Interviewer: What is the target?

Designer: It is a SnoaL-like domain-containing protein from Actinomycetes, possibly just one domain of it. The site combines a nonpolar stretch of strand with nearby loops and helices bearing charged side chains. All structures and binding effects here are computed, not measured.

Interviewer: The target sequence is: MTDTERRLAEAEERLALLEGRLARLEDEAAVTALILSYGPLVDSGQAEAVAALWTPDGVYDVDELLMTGRAEIEAMVRSGKHQRWIREGCAHVVGAPRVRVTGDEAVAVCYTLMIVRAPEAGEFTLRRATANHWRLRRGPHGWRVTVRSNRVLDGRPESPELLASGVGAAPERDA

The starting binder, an 80-residue minibinder, is: SRAANLAEEFEEVQQLIRESAKYTPKFLLSMTRGNLDEIEAYLKEMEGFPETEQVKADRAALQAMAARLRYYIAELEKKL

Computed backbone of the complex, before any changes:
Amino acid sequence: MTDTERRLAEAEERLALLEGRLARLEDEAAVTALILSYGPLVDSGQAEAVAALWTPDGVYDVDELLMTGRAEIEAMVRSGKHQRWIREGCAHVVGAPRVRVTGDEAVAVCYTLMIVRAPEAGEFTLRRATANHWRLRRGPHGWRVTVRSNRVLDGRPESPELLASGVGAAPERDA
Amino acid sequence: SRAANLAEEFEEVQQLIRESAKYTPKFLLSMTRGNLDEIEAYLKEMEGFPETEQVKADRAALQAMAARLRYYIAELEKKL
Repeated sequence: MTDTERRLAEAEERLALLEGRLARLEDEAAVTALILSYGPLVDSGQAEAVAALWTPDGVYDVDELLMTGRAEIEAMVRSGKHQRWIREGCAHVVGAPRVRVTGDEAVAVCYTLMIVRAPEAGEFTLRRATANHWRLRRGPHGWRVTVRSNRVLDGRPESPELLASGVGAAPERDA
Repeated sequence: SRAANLAEEFEEVQQLIRESAKYTPKFLLSMTRGNLDEIEAYLKEMEGFPETEQVKADRAALQAMAARLRYYIAELEKKL
């Protein structure tokens, strides 16, 4: 192998490594942006845009409320209960997610804080604090959520276990 | 009022059940149980209210809604 051929092979290998690093950073940024869009979309009542964050058969599992597929997620956003939260004052504050990308799949964990305006006092209160675990897949139209699991942080073991699994400190749970 | 909000949610559950072909039984069950749980919690709170004519009317309406929701739950559980 000539010196020129060796140097070209080394440069091509370095470019491939750098392209791989950039692709991983771009994927992490894309997953983060998708997750952080949930709060603004759900709090503005954008039912179709909220559901479109999921795959067509994606799951949103919120303690005792299980939604399978986009139609059920849309129905939740359009519900009178949710629309009352919006009218009275509501913020779903989605925390910065810890994201791990492996190929075409991603796992993320974050908190969500639900802040509501108290109707009688007019002040804001923290209604819920939840552990959020996200499974995502890269598809033909970008990243989409396959399963999102929310568990209220109320002293039961489900929510801290969900957080620990999302950062790789415990085995991943099925769901 | 809270009674009016619960009645509105009851009507939404009825509409979801009328459109049941669009939804899984598990989703319908979750929404129905959620409405029932809130109605039962409020009925419990009302035990401490003064017995006005409005409280009596609200209790009767909420009890009728709860009975209907229990019927829907039983029917939906057959589909699981």

How do they meet?

Designer: The binder's first helix lies by target Gly80, Lys81 and Arg84. The following loop meets target Ala71, Glu72 and Ala75, and the second helix crosses the target strand from Leu65 to Met67.

Interviewer: In the binder, what are asparagine in place of Phe27 and tyrosine in place of Ser30 likely to do to binding?

Designer: They are predicted to diminish it greatly. Phe27 rests against target Leu65, Met67, Glu72 and Ala75, while Ser30 hydrogen-bonds to the target's Glu64 backbone. The mutant cannot be placed reliably, and the two effects cannot be separated.

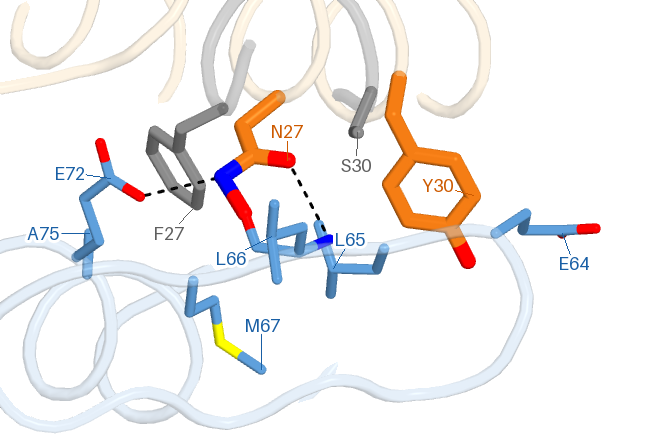
Asparagine in place of Phe27 and tyrosine in place of Ser30 near target Glu64, Leu65 and Met67, with old side chains gray, new ones orange and target residues blue. Throughout, dashed lines are the polar contacts of just the one model drawn; only those that persist from model to model count as bonds in the text.

Interviewer: How do lysine in place of Phe27 and threonine in place of Glu38 affect the favourability of binding?

Designer: Predicted favourability drops sharply, leaving no dependable pose. The mutant gives up both the aromatic ring and Glu38's salt bridge to target Lys81. Either loss could matter.

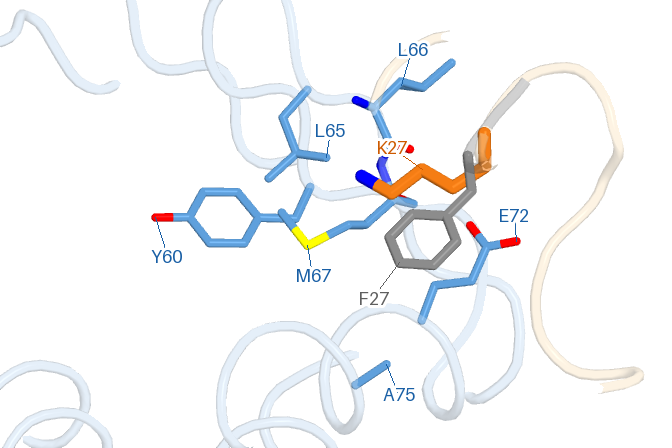
Lysine in place of Phe27, overlaid near target Leu65, Met67, Glu72 and Ala75.

Interviewer: Is tyrosine in place of Phe27 tolerated without loss of affinity?

Designer: No, predicted affinity falls. The ring still meets target Leu65, Met67 and Glu72 but loses Ala75. The added hydroxyl probably fits this largely nonpolar patch poorly.

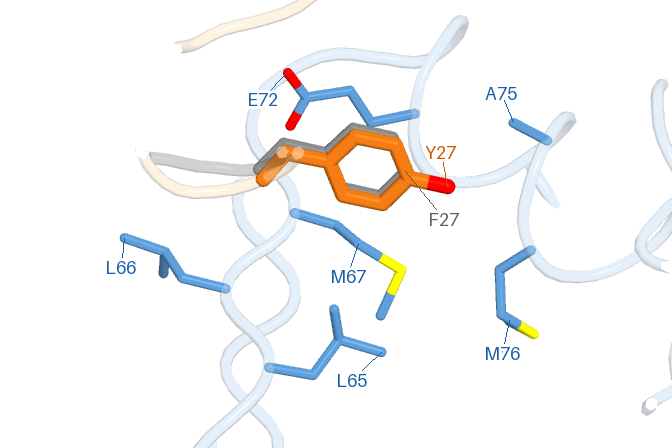
Tyrosine in place of Phe27, near target Leu65, Met67, Glu72 and Ala75.

Interviewer: Do asparagine in place of Tyr23 and valine in place of Met31 weaken or strengthen the binder's grip?

Designer: The modelled grip is far weaker, and the binder's position is uncertain. Tyr23 covers target Ala71, Glu72 and Ala75, and Met31 reaches target Leu65. Shorter side chains may fall short of those surfaces.

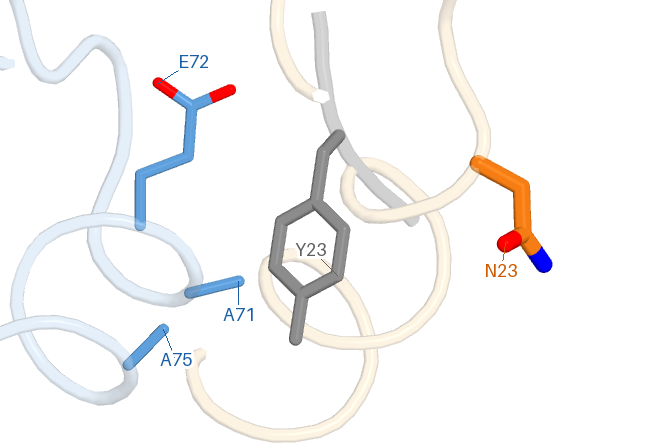
Asparagine in place of Tyr23, overlaid near target Ala71, Glu72 and Ala75.

Interviewer: Does glutamate in place of Tyr23 weaken or strengthen the association?

Designer: It greatly weakens the predicted association. The binder sits differently, and Glu23 finds no lasting partner. Losing the ring's packing is a plausible cause, perhaps compounded by repulsion from target Glu72.

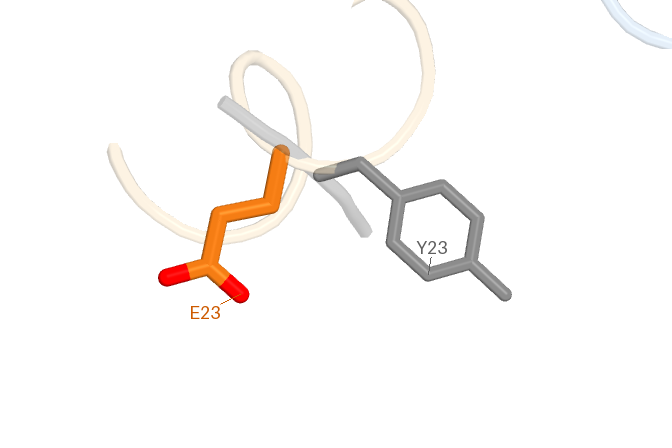
Glutamate in place of Tyr23, with the two binders superimposed.

Interviewer: Is complex formation favoured or disfavoured by serine in place of Glu12 and glutamine in place of Lys26?

Designer: Favoured, by prediction, so this becomes the parent sequence for further mutations. Ser12 keeps the hydrogen bond to the target's Gly80 backbone, while Gln26 loses the lysine's contact with target Leu66. Elsewhere, Asn5 gains a hydrogen bond to target Glu88, Glu9 settles against target Gly80, and Glu38 adds a salt bridge to target Arg84. The smaller serine may let the helix seat better, but neither mutation is tested alone.

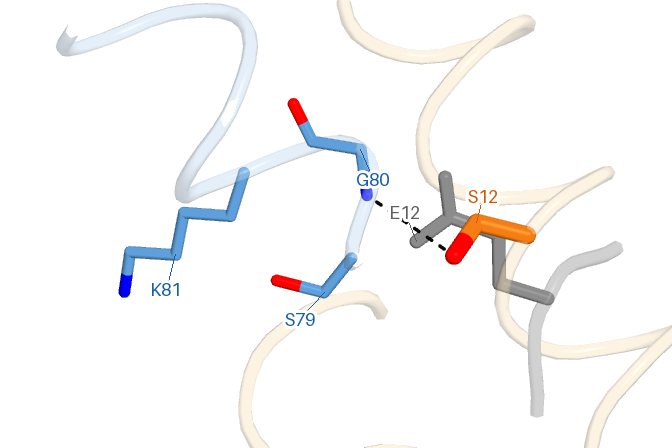
Serine in place of Glu12, near target Ser79, Gly80 and Lys81.

Interviewer: What is arginine in place of both Glu9 and Ser12 likely to do?

Designer: Expected binding diminishes severely, and no trustworthy arrangement emerges. Glu9 normally pairs with target Arg84 and lies against target Lys81, so two bulky positive side chains probably bring repulsion and crowding.

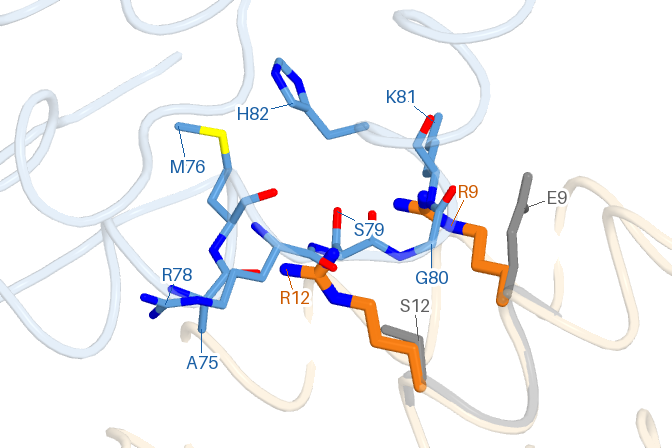
Arginine in place of Glu9 and Ser12, overlaid near target Ser79, Gly80 and Lys81.

Interviewer: How does favourability respond to leucine in place of Lys22 and glutamate in place of Phe27?

Designer: It falls steeply in the prediction, with no clear placement. Lys22 only grazes target Ala71, so putting a charge on Phe27's nonpolar patch seems the likelier cause, though this pair cannot establish that.

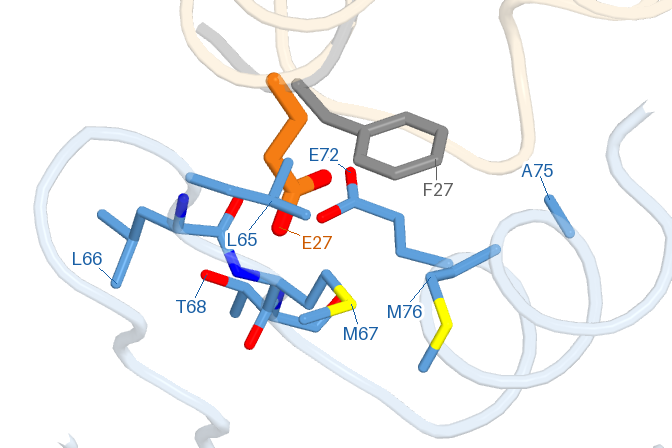
Glutamate in place of Phe27, overlaid near target Leu65, Met67, Glu72 and Ala75.

Interviewer: Is affinity retained with aspartate in place of Glu9 and tryptophan in place of Tyr23?

Designer: No, computed affinity declines. Trp23 covers the same target residues as tyrosine. Asp9 keeps the salt bridge to target Arg84 but no longer lies against target Gly80 and Lys81. Asn5 and Ser12 lose their hydrogen bonds to the target, although Gln26 and Ser30 gain contacts with target Leu66. Either the shorter acid or the larger ring might shift the fit.

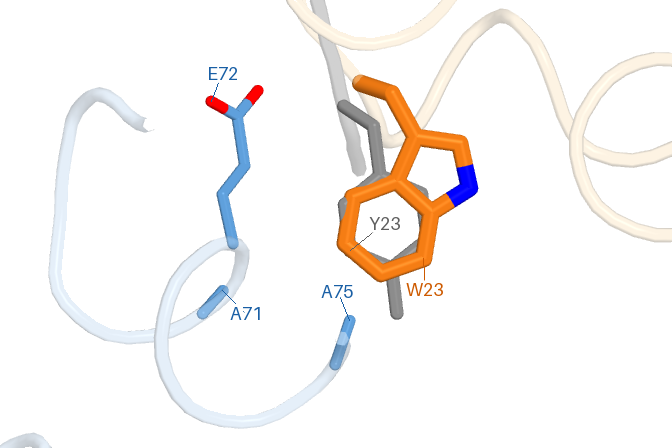
Tryptophan in place of Tyr23, near target Ala71, Glu72 and Ala75.

Interviewer: Do asparagine in place of Ser12 and tyrosine in place of Thr24 loosen or tighten the grip?

Designer: They loosen the predicted grip drastically, leaving the pose unresolved. Thr24 hydrogen-bonds to target Glu72 through both backbone and side chain, an arrangement a bulky tyrosine may disrupt. Replacing Ser12 beside target Gly80 could also contribute.

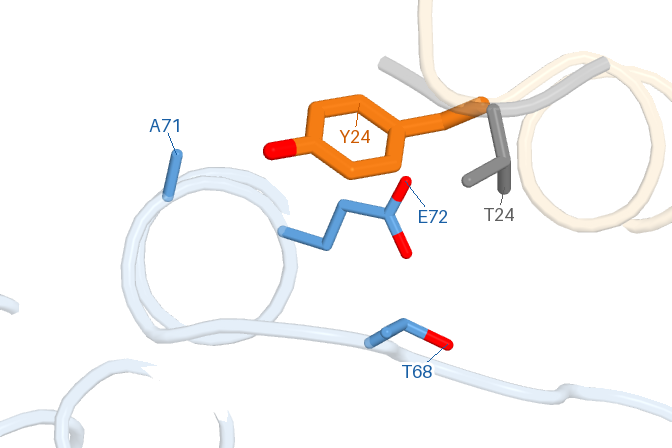
Tyrosine in place of Thr24, overlaid near target Thr68, Ala71 and Glu72.

Interviewer: Is the association weaker or stronger with valine in place of Pro25?

Designer: Far weaker, as modelled, with no reliable pose. Pro25 has no stable contact with the target, so contacts don't explain this. Proline may shape the start of the second helix, positioning the binder's Tyr23, Thr24 and Phe27.

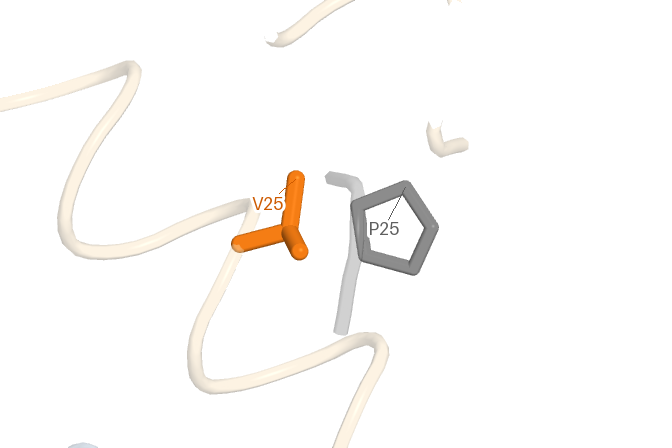
Valine in place of Pro25, overlaid on the parent structure.

Interviewer: Does lysine in place of Asp37 favour or disfavour the complex?

Designer: Neither; predicted binding is about the same, and the parent sequence stays. Neither side chain holds a steady contact with the target, though the mutant loses Asn5's hydrogen bond to target Glu88.

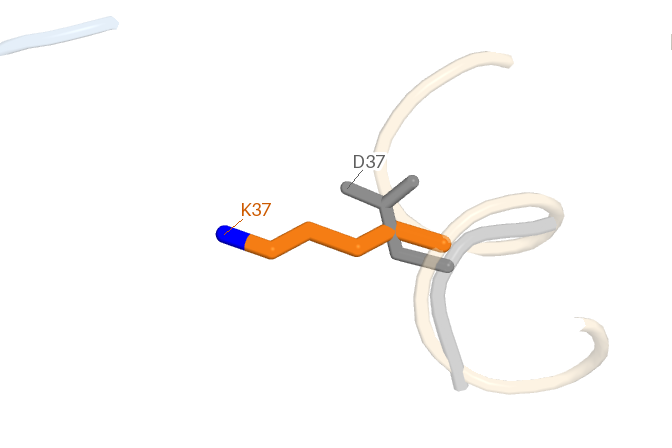
Lysine in place of the binder's Asp37.

Interviewer: What is glutamine in place of the binder's Met65 likely to do to binding?

Designer: Essentially nothing is predicted to change, and the mutation is not kept. This position is on the third helix, where neither residue engages the target.

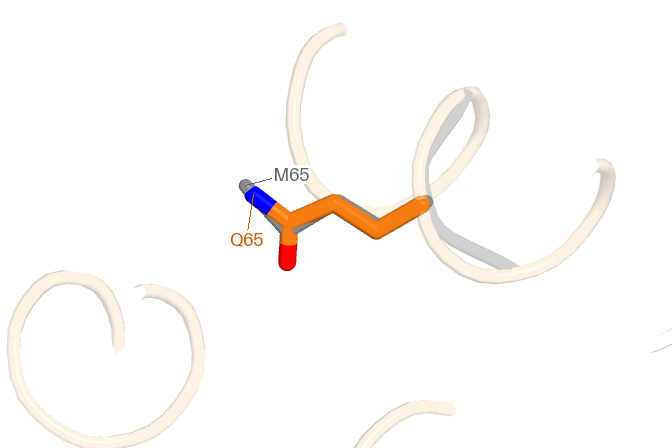
Glutamine in place of the binder's Met65.

Interviewer: How is favourability affected by asparagine in place of Tyr23 alone?

Designer: Computed favourability goes far down. The binder adopts another pose, with Asn23 merely brushing target Arg21, Arg24, Leu25 and Glu28. Since a neutral replacement also fares badly, the missing ring probably matters regardless of charge.

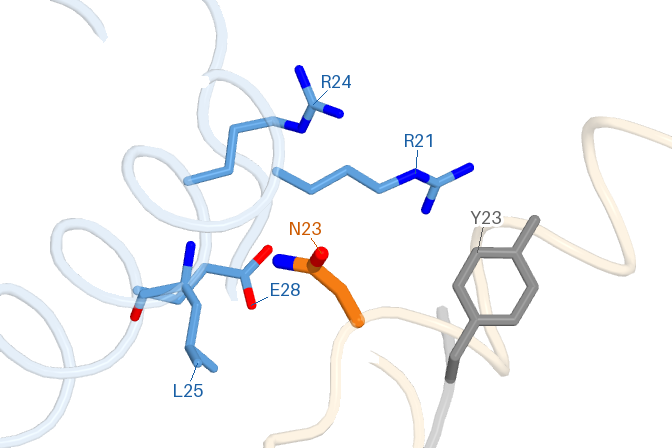
Asparagine in place of Tyr23, with the binders superimposed near target Arg21, Arg24, Leu25 and Glu28.

Interviewer: Are lysine in place of Glu9 and glutamine in place of Met31 tolerated?

Designer: No, much of the predicted affinity is lost, and the pose is uncertain. Lysine puts a positive charge where Glu9 meets target Lys81 and Arg84, which suggests repulsion. Met31 only lightly touches target Leu65 and Ser79 in the parent sequence, but its share is unknown.

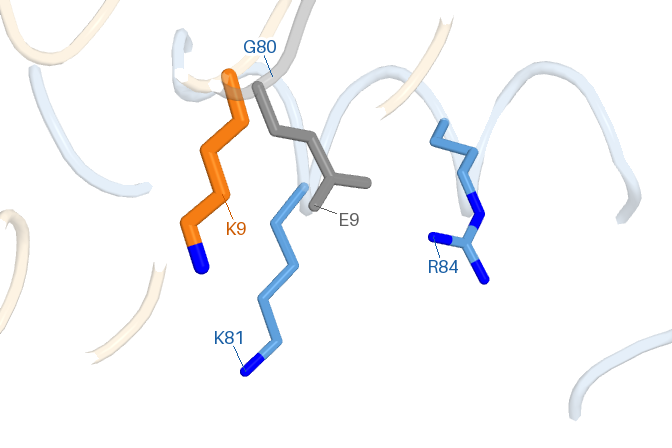
Lysine in place of Glu9, near target Gly80, Lys81 and Arg84.

Interviewer: Does arginine in place of Glu38 weaken or strengthen the grip?

Designer: It weakens the modelled grip greatly. The salt bridges to target Lys81 and Arg84 vanish, and Arg38 presses against that lysine, like charge against like. Glu9 also loses its contacts with target Gly80, Lys81 and Arg84, so the disturbance appears to spread.

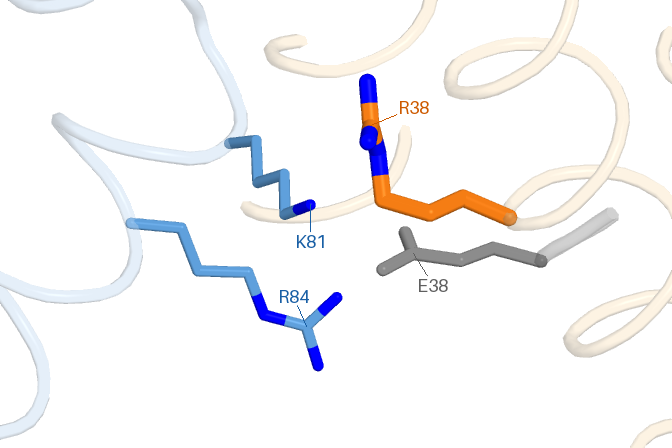
Arginine in place of Glu38, near target Lys81 and Arg84.

Interviewer: Does lysine in place of Glu38 weaken or strengthen the association?

Designer: It weakens the predicted association, though less than arginine does. Both salt bridges again give way to a like charge near target Lys81. Glu9 keeps its bridge to target Arg84, however, which may explain the smaller penalty.

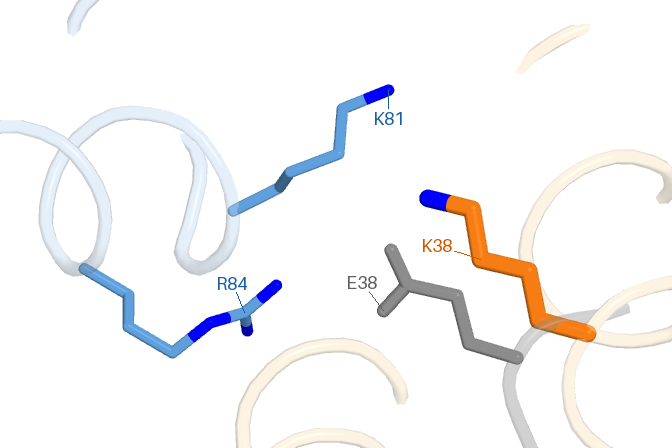
Lysine in place of Glu38, near target Lys81 and Arg84.

Interviewer: Is complex formation favoured or disfavoured by glycine in place of Ser30?

Designer: It is predicted to be favoured, and this becomes the parent sequence. Gly30 gives up the hydrogen bond to the target's Glu64 backbone and only skims that residue and target Leu65. Met31, though, now nestles against that leucine. Removing the side chain may let the helix sit more snugly.

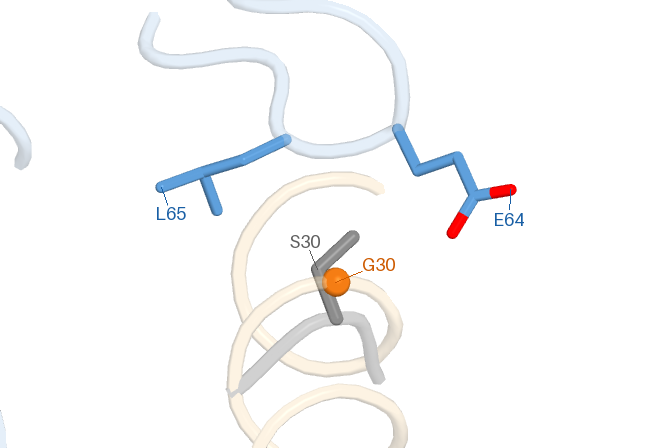
Glycine in place of Ser30, near target Glu64 and Leu65.

Interviewer: Which design ranks highest overall?

Designer: The one with serine in place of Glu12, glutamine in place of Lys26 and glycine in place of Ser30. Its predicted binding is far better than the starting binder's, and its interface is modelled with confidence.

Its sequence is: SRAANLAEEFESVQQLIRESAKYTPQFLLGMTRGNLDEIEAYLKEMEGFPETEQVKADRAALQAMAARLRYYIAELEKKL

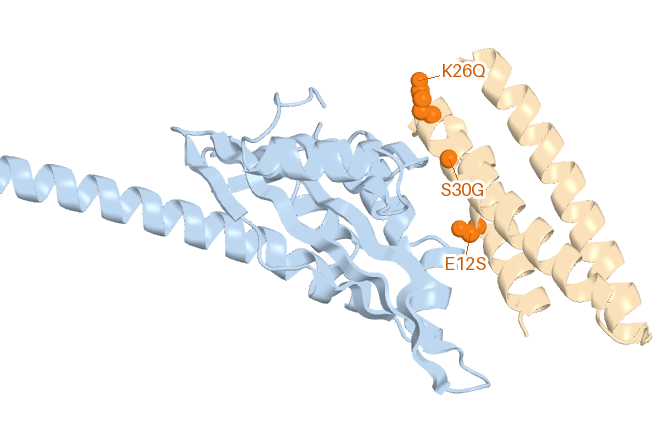
The whole final complex, with the target pale blue, the binder pale orange and side chains that differ from the start as orange spheres.

Interviewer: What does this target want from a binder?

Designer: The predictions favour two aromatic anchors: phenylalanine at binder position 27, against target Leu65, Met67, Glu72 and Ala75, and tyrosine at 23, over target Ala71, Glu72 and Ala75. Between them, they favour keeping Pro25, probably for shape, and, less certainly, Thr24 for its hydrogen bonds to target Glu72.

They also favour glutamates facing target Lys81 and Arg84, clearly at binder position 38 and probably at 9, which changes only in double mutants. Glycine suits position 30, and serine at 12 is favoured together with glutamine at 26. Binder positions 37 and 65 appear indifferent to the one substitution tried at each.

The predictions argue against removing either ring, adding a hydroxyl to Phe27, or pointing positive charge at the target's Lys81 and Arg84.